# An antibody Fv against an acyl carrier protein

## The starting design

The starting design was an antibody Fv set against a helical face of an acyl carrier protein from a gammaproteobacterium.

Target: MSQQIEDYIVTHIAERRGIAEGEVDRQADMFENGYIDSLAVFNMILLLEERFGVRLTEQTLVDPSIYTVHGLAATIGRQIAGT

Starting Fv: VH: DVQLQESGPSLVKPSQTLSLTCSVTGDSIDNDVWSWIRKFPGNRLEYMGFVYSEGRTSYNPSLKSRISITRDTSKNQYYLDLNSVTTEDTATYYCANIDYDYWGQGTLVTVSA VL: DIVLTQSPATLSVTPGNSVSLSCRASQSVGKFLHWYQQKSHESPRLLIKYKKQRESGIPSRFSGSGSGTDFTLSINSVETEDFGMYFCQQFLFFRLTFGGGTKLEIK

This is the structural model for those sequences.
């Protein structure tokens, strides 16, 4: 489950930045590496909510673990498991 | 090429609702995050909130009971409503997309009897 | 929420000299600290993002440094166009706050 979510996020970043999916470091901070902008991340989160049928709360979104592709995917995976 | 322009009243009476419009040209408001920020006399900046995809919002908790940010994508405009204003809401109001550093020129709104 | 304390409130400098502006956070904000400039009658302008990344078009005399709670904006050889307000802004946990600002003025 988490891997499928990671792959979706990587595809989104790769398309947005015009880079190959293999160039996306899934454990690197997405903001520091220029994969996503500070507030533009909310649009990506909306897409993820729609795709995976989840609602991410403000509490979840303030967790630093969501700063990486891997961490964001794990967070979404836990949300799915809890439903 | 992206331009933001605030419009609305320059004078509002206490207890009324302050309503402002941001008109955006050169980009669609549908795909990004669009914010309101104000500067008080004495140069303090306060982030108020933003609207993003499908009209979802995030607000500064200190304003959450009084603020509403909405949008009209057909007009490429987004709006600020601040209820129950007091003289302490006197400020220059900016619309902005802070990720791309796009700012309006700012509009001074004075709250006075 | 996270309070950003900027010091000094006003900094008077002769053009050509170098200055450092301080921003202290009430808790660690990691790298999520930005610097803005605002000149009289202008909108804010982003200078530095993520504590040290200079925005495109910003002169190299501007630089940022610091740790998770203590941040510095340095201006080497201040020029007359640099006078104005400087704000730090944090963005940890997607909750945005601004510091109170430092006014840079001519001595």
């Amino acid at each position: 489950m988490s891997q499928q979510i990671e792959d979706y996020i990587v595809t989104h970043i790769a398309e947005r930045r015009g880079i190959a999916e293999g160039e996306v470091d899934r454990q690197a901070d997405m903001f520091e590496n220029g994969y996503i902008d500070s507030l533009a991340v909310f649009n990506m989160i909306l897409l993820l909510e729609e795709r995976f049928g989840v609602r991410l709360t403000e509490q979840t979104l303030v967790d630093p673990s969501i700063y990486t592709v891997h961490g964001l995917a794990a967070t979404i995976g836990r949300q799915i498991a809890g439903t | 090429d992206v331009q933001l322009q605030e419009s609305g009243p320059s004078l509002v009476k206490p207890s009324q609702t302050l309503s402002l419009t941001c008109s955006v040209t050169g980009d669609s408001i549908d795909n990004d995050v669009w914010s309101w920020i104000r500067k008080f006399p004495g140069n303090r900046l306060e982030y108020m909130g933003f609207v993003y995809s499908e009209g979802r919002t995030s607000y500064n908790p200190s304003l959450k009971s009084r603020i509403s940010i909405t949008r009209d994508t057909s007009k490429n405009q987004y709006y600020l409503d601040l209820n129950s204003v007091t003289t302490e809401d006197t400020a220059t109001y900016y619309c902005a997309n802070i990720d791309y550093d796009y700012w309006g020129q700012g509009t001074l709104v004075t709250v006075s009897a | 929420d996270i309070v950003l304390t900027q010091s000094p409130a006003t900094l008077s400098v002769t053009p050509g000299n170098s200055v450092s502006l301080s921003c202290r956070a009430s808790q660690s904000v990691g790298k999520f600290l930005h610097w803005y400039q605002q000149k009289s009658h202008e909108s804010p302008r982003l200078l530095i993002k993520y504590k040290k990344q200079r925005e495109s078009g910003i002169p190299s005399r501007f630089s940022g440094s610091g740790s998770g709670t203590d941040f510095t904006l340095s201006i080497n050889s201040v020029e007359t166009e640099d006078f104005g307000m400087y704000f730090c802004q944090q963005f940890l946990f997607f909750r945005l706050t601004f510091g109170g600002g430092t006014k840079l003025e001519i001595k």

Numbering runs sequentially along each chain. H: and L: mark the heavy and light chains, and unprefixed residues belong to the target. Every structure and effect below was computed from a prediction of the interface, and none was measured.

Target Leu39 sat among H:Val33, H:Phe50, H:Ile98, L:Phe91 and L:Leu96, while H:Asp99 hydrogen-bonded to the backbone of Ser38, Leu39 and Ala40. H:Phe50 and L:Phe94 rested against Phe42. L:Phe32 met Phe31 and Tyr67, and L:Tyr50 hydrogen-bonded to Ser38. Salt bridges joined L:Lys31 to Asp29 and L:Arg95 to Glu58.

Each mutant was built from and compared with the baseline, the best design up to that point.

## H:I98P/H:D99S/L:K31R/L:F94L

Against the target, H:I98P/H:D99S/L:K31R/L:F94L made for an essentially unchanged binder in prediction, so the baseline stayed. H:Pro98 replaced packing against Leu39 with a backbone hydrogen bond, and H:Ser99 kept only a bond to Ser38. L:Arg31 held Asp29 and added Phe31 and Tyr67, while L:Leu94 met Leu46 in place of Phe42. Gains and losses may have cancelled.

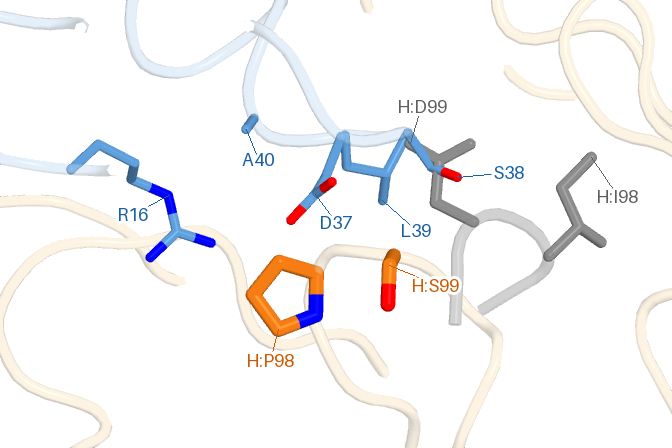
H:D99S and H:I98P near target Arg16 and Asp37 to Ala40, with old side chains gray, new ones orange and target residues blue. Here and below, any dashes link polar atoms that lie close in one sampled model; a bond that most other predictions lack is treated as absent in the text.

## H:F50P/L:F32Y/L:F91Y/L:F93I

The computed verdict on H:F50P/L:F32Y/L:F91Y/L:F93I was strongly detrimental, and no reliable pose emerged. Three of the replaced phenylalanines had covered Phe31, Ser38, Leu39, Phe42 and Tyr67 between them; L:Phe93 had no steady partner. Proline might have distorted its strand, or the new hydroxyls might have fitted poorly, but the causes could not be separated.

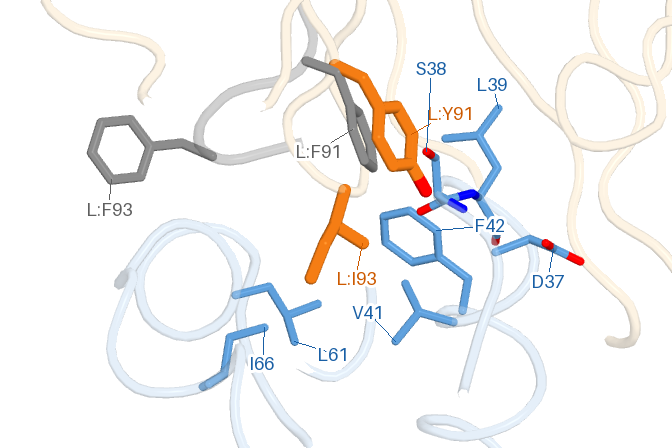
L:F93I and L:F91Y laid onto the baseline pose, near target Ser38, Leu39, Phe42 and Leu61.

## L:F32E

Carrying L:F32E, the modelled complex appeared far less stable than the baseline and lacked a trustworthy pose. The CDR-L1 phenylalanine had nestled against Phe31 and Tyr67. Glutamate probably failed because it exchanged aromatic packing for a charge that is costly to bury, close to the acidic Asp29.

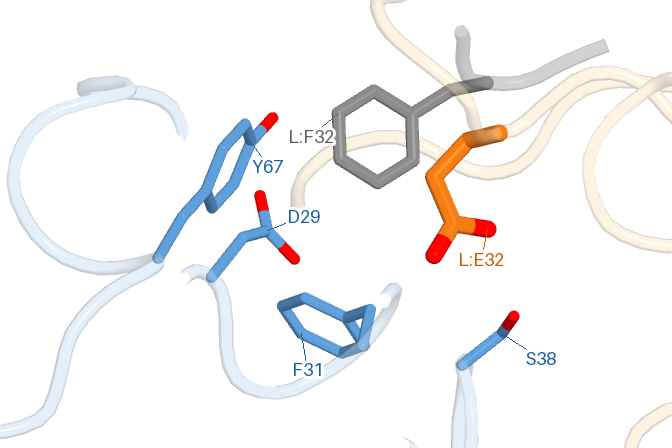
L:F32E laid onto the baseline pose, beside target Asp29, Phe31, Ser38 and Tyr67.

## H:D99E

If H:D99E were made, binding would probably be improved, and this mutant became the baseline. The contacts did not explain the gain. The CDR-H3 glutamate lay near the like charge of Asp37 without the aspartate's backbone hydrogen bonds, and H:Phe50 left Leu39. Exposed amides at the start of a helix welcome a carboxylate, however, and the longer side chain may have allowed an easier approach.

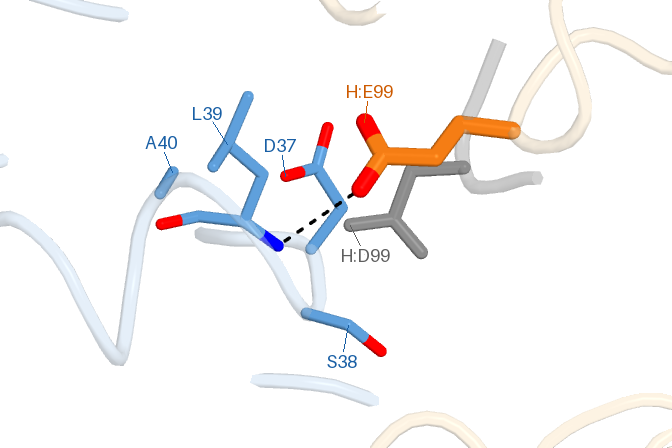
H:D99E beside target Asp37, Ser38, Leu39 and Ala40.

## L:R95N

Judged against the baseline, L:R95N conferred diminished predicted binding. The CDR-L3 arginine had formed a salt bridge with Glu58, whereas the short, neutral asparagine found no lasting partner. L:Lys31 also lost touch with Phe31. The missing charge pair was the likeliest cause.

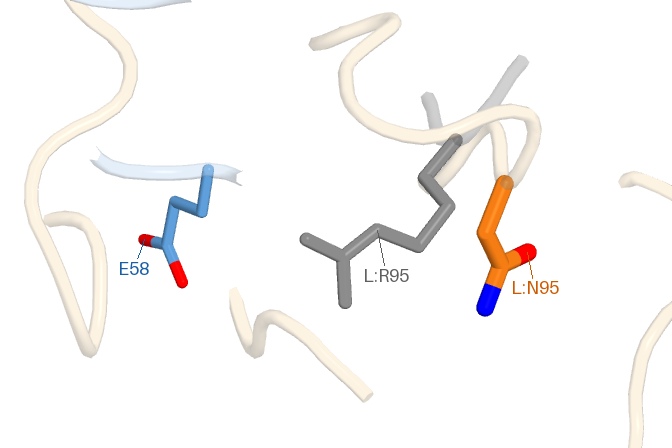
L:R95N beside target Glu58.

## L:F91D

L:F91D made for a better predicted binder and was carried forward. The CDR-L3 phenylalanine had merely leaned against Ser38, but aspartate hydrogen-bonded to it. L:Phe32 also reached Ser38, and L:Lys31 gained a salt bridge with Glu32. A small acceptor seemed to suit this serine better than a bulky ring.

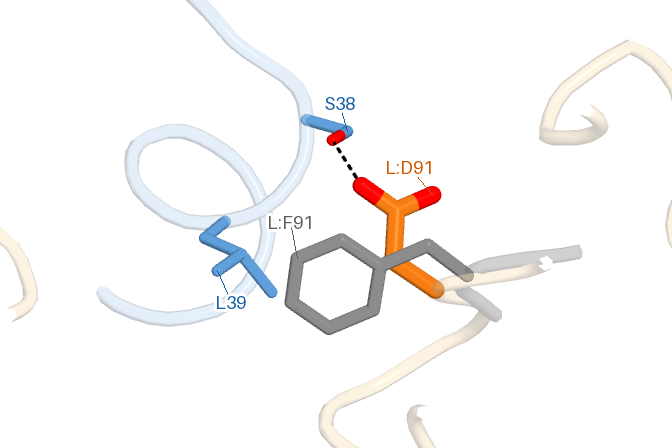
L:F91D beside target Ser38 and Leu39.

## L:F93Q

L:F93Q was predicted to be strongly detrimental, leaving the pose uncertain. In this baseline, L:Phe93 in CDR-L3 lay against Phe42 and Leu61. With the surrounding residues unchanged, a polar glutamine apparently could not replace that hydrophobic cover.

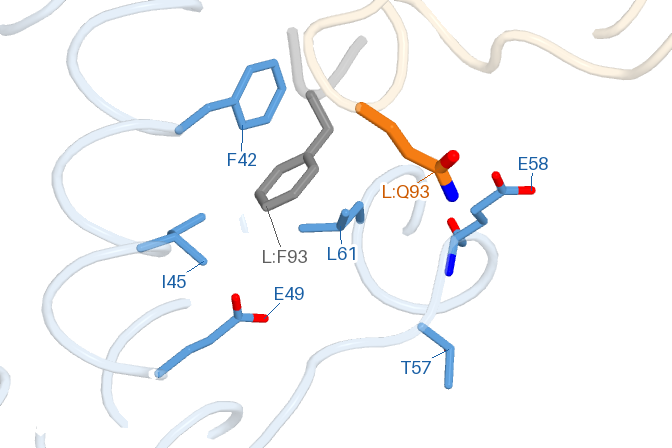
L:F93Q laid onto the baseline pose, near target Phe42, Ile45, Glu58 and Leu61.

## H:Y100F

With H:Y100F, the modelled complex appeared much less stable, and the Fv could not be placed with confidence. The CDR-H3 tyrosine had only grazed Arg16, Arg17 and Asp37, so its contacts gave little explanation. A wholly nonpolar ring may have been ill suited to this charged rim.

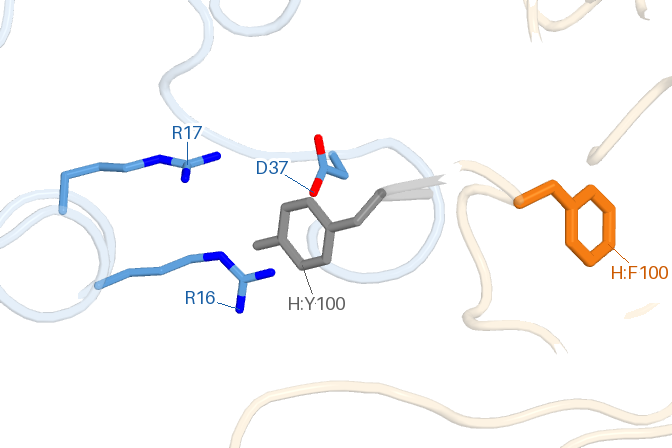
H:Y100F laid onto the baseline pose, near target Arg16, Arg17 and Asp37.

## L:K31R

If L:K31R were made alone, binding would probably be compromised. The CDR-L1 lysine had bridged both Asp29 and Glu32. Arginine kept Asp29 and the backbone hydrogen bond with Tyr67, but exchanged Glu32 for packing against Phe31. Its broad guanidinium perhaps fitted less well between the two acids.

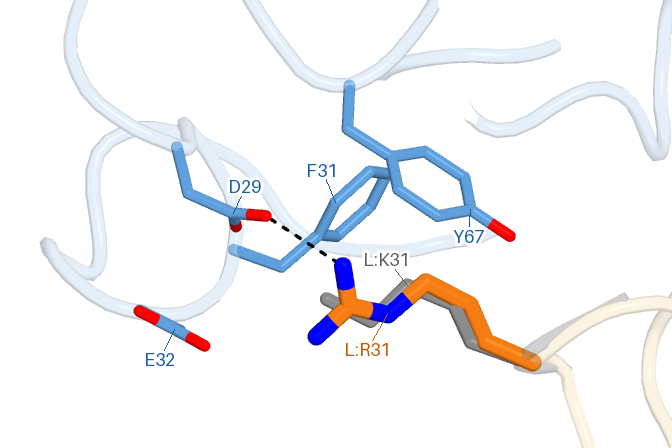
L:K31R among target Asp29, Phe31, Glu32 and Tyr67.

## H:Y100R

Relative to the baseline, H:Y100R conferred improved predicted binding and was kept. Arginine made no persistent target contact, giving up even the tyrosine's light touches, although L:Leu92 gained Leu61. The benefit was presumably indirect, perhaps a loop adjustment or a better charge balance with this acidic target.

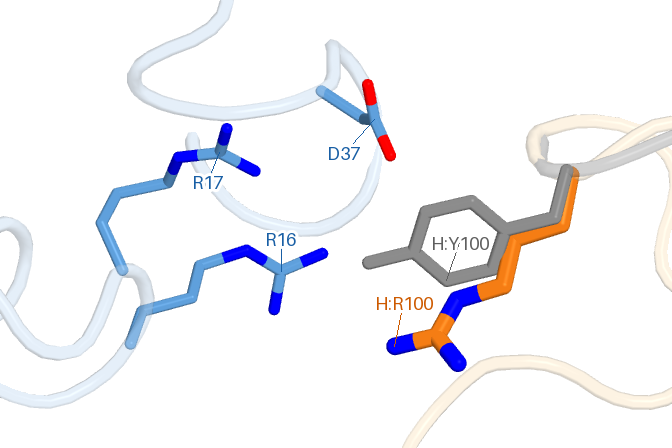
H:Y100R near target Arg16, Arg17 and Asp37.

## H:E99D

H:E99D, a return to the starting residue, made for a far worse predicted binder. Both acids sat near Asp37 and bonded to the Leu39 backbone, and aspartate even added Ala40. Yet Phe42 lost L:Phe32, L:Leu92 and L:Phe93 and met H:Phe50 and H:Tyr52 instead, while H:Ser53 bonded to Asn43. The shorter side chain may have shifted the target away from valuable light-chain packing.

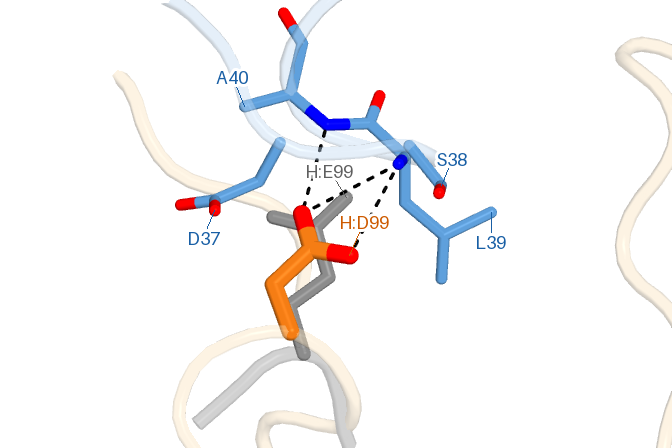
H:E99D beside target Asp37, Ser38, Leu39 and Ala40.

## H:V33T/L:F93Q/L:F94M/L:L96V

The computed verdict on H:V33T/L:F93Q/L:F94M/L:L96V was beneficial, and all four mutations entered the baseline. H:Thr33 still touched Leu39, while L:Val96 drew back from it. L:Gln93 kept Leu61 but released Phe42. L:Met94 retained Phe42 and Asn43 and added Leu39. L:Asp91 also reached Leu39, and H:Asp32 formed a salt bridge with Arg16.

No single mutation could be credited. L:F93Q had done badly alone on an earlier baseline, so its effect evidently depended on context; flexible methionine next door may have helped the patch repack.

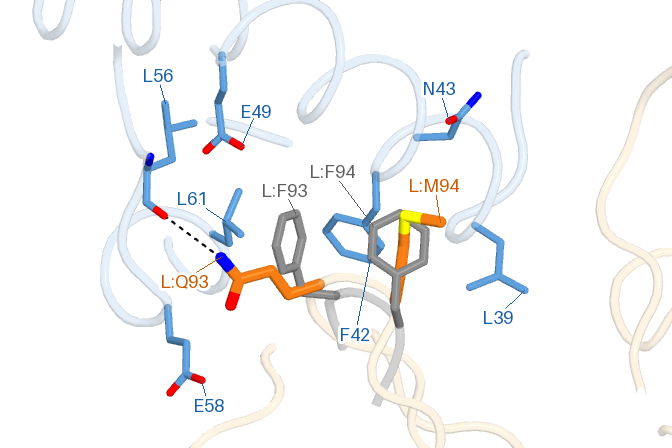
L:F94M and L:F93Q near target Leu39, Phe42, Asn43 and Leu61.

## H:D32N/H:I98L/L:L92K/L:R95K

Carrying H:D32N/H:I98L/L:L92K/L:R95K, the modelled complex appeared far less stable, with no dependable pose. The mutations removed the charge paired with Arg16, reshaped a neighbor of Leu39 and shortened the partner of Glu58. They also put lysine where L:Leu92 had met Phe42, Leu61 and Val62. Burying that charge was a plausible cause, though it was never tested alone.

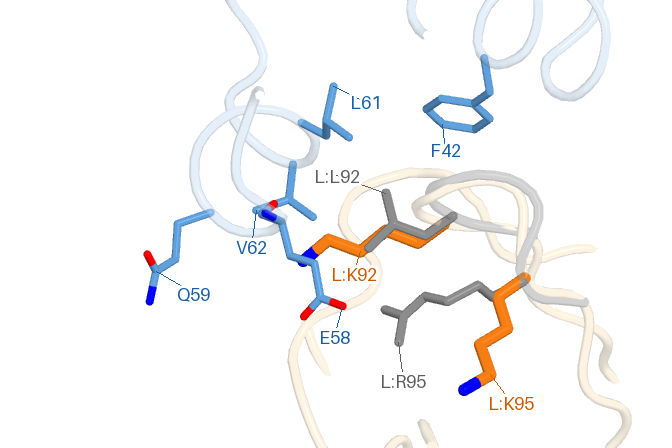
L:L92K and L:R95K laid onto the baseline pose, near target Phe42, Glu58, Leu61 and Val62.

## H:Y52H/H:I98M/H:R100N/L:F32N

If H:Y52H/H:I98M/H:R100N/L:F32N were made, binding would probably be severely compromised; the prediction settled on no clear arrangement. H:Tyr52 had touched Asn43 and H:Ile98 had touched Leu39, while H:Arg100 lacked a partner. L:Phe32 had spanned Phe31, Ser38, Phe42, Ile66 and Tyr67. Given L:F32E, losing this ring was the leading suspect, but the other mutations may have contributed.

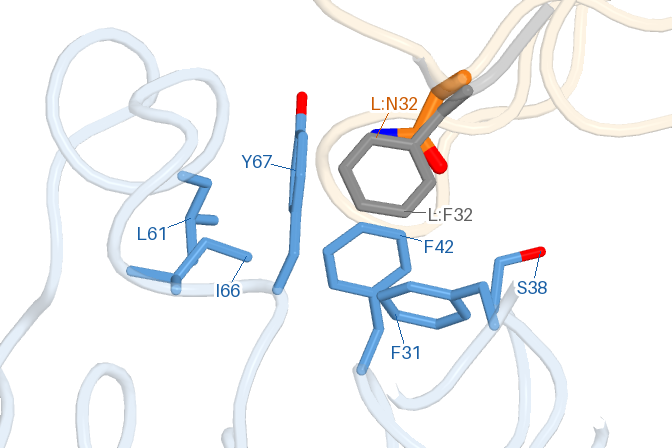
L:F32N laid onto the baseline pose, among target Phe31, Ser38, Phe42, Ile66 and Tyr67.

## L:G30P

Judged against the baseline, L:G30P conferred greatly diminished predicted binding. Glycine and proline alike only brushed Val62 and Tyr67. However, L:Gln27 lost its hydrogen bond to Glu58 and L:Leu92 left Leu61, although L:Val96 regained Leu39. Proline restricts the backbone and may have bent CDR-L1 out of position.

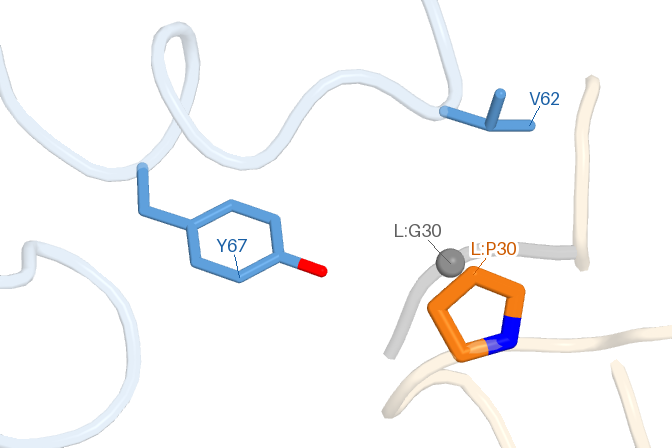
L:G30P beside target Val62 and Tyr67.

## H:Y52T

H:Y52T made for a practically unchanged predicted binder and was not adopted. Threonine touched Asn43 as the CDR-H2 tyrosine had. H:Glu54 gained a hydrogen bond to Asn43, while H:Thr33 slipped off Leu39. The ring seemed dispensable at this edge.

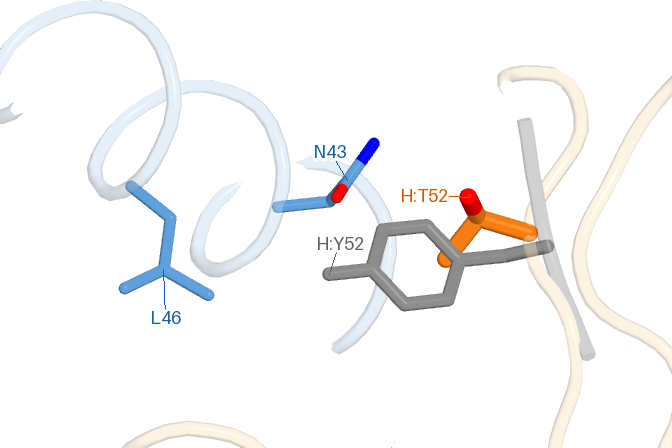
H:Y52T beside target Asn43 and Leu46.

## H:E99D/L:G30V/L:Y50W/L:R95Y

H:E99D/L:G30V/L:Y50W/L:R95Y was computed to be strongly detrimental. H:Asp99 added a bond to the Ser38 backbone, L:Val30 leaned on Tyr67, and the heavy chain gained contacts with Leu39, Asn43 and Leu46. However, L:Trp50 lacked the tyrosine's hydrogen bond to Ser38, and L:Tyr95 lost Glu58. The links from H:Asp32 to Arg16, L:Gln27 to Glu58 and the L:Lys31 backbone bond with Tyr67 also broke. Single mutations at three of these positions had already hurt, so the blame may have been shared.

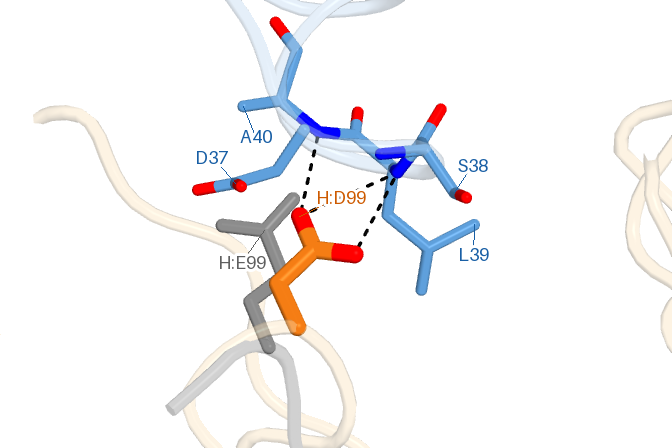
H:E99D beside target Asp37, Ser38, Leu39 and Ala40.

## The best design

The best design carried H:V33T/H:D99E/H:Y100R/L:F91D/L:F93Q/L:F94M/L:L96V. It was predicted to bind far better than the start, with a confidently modelled interface.

Final Fv: VH: DVQLQESGPSLVKPSQTLSLTCSVTGDSIDNDTWSWIRKFPGNRLEYMGFVYSEGRTSYNPSLKSRISITRDTSKNQYYLDLNSVTTEDTATYYCANIERDYWGQGTLVTVSA VL: DIVLTQSPATLSVTPGNSVSLSCRASQSVGKFLHWYQQKSHESPRLLIKYKKQRESGIPSRFSGSGSGTDFTLSINSVETEDFGMYFCQQDLQMRVTFGGGTKLEIK

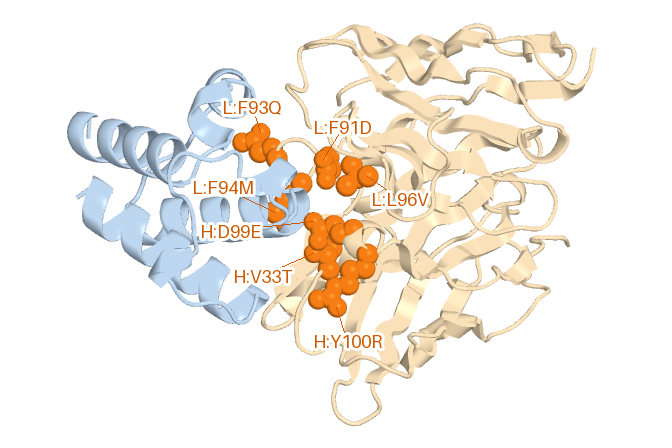
The final complex, with the target pale blue, the binder pale orange and side chains that differ from the start as orange spheres.

## What this target wants from a binder

The predictions favored polar partners where the helix begins at Ser38. Glutamate at H:99 bonded to the Leu39 and Ala40 backbone and outperformed aspartate in both direct comparisons. Aspartate at L:91 engaged Ser38, as did L:Tyr50.

Around this center, the favored design supplied mostly nonpolar packing. L:Phe32 covered Phe31, Phe42, Ile66 and Tyr67, and L:Leu92 covered Phe42, Leu61 and Val62. L:Met94, H:Ile98 and H:Thr33 surrounded Leu39.

At the rim, the models favored lysine at L:31 for Asp29 and arginine at L:95 for Glu58. The final design also paired H:Asp32 with Arg16 and H:Arg56 with Glu50. Arginine was preferred at H:100 despite making no steady contact, while H:52 tolerated a smaller residue.

The predictions argued against glutamate at L:32, proline at L:30, phenylalanine at H:100 and losing the charge at L:95. Glutamine at L:93 was acceptable only alongside other changes. Extra hydrogen bonds did not guarantee a better predicted binder, particularly when the light chain lost its hold on Phe42.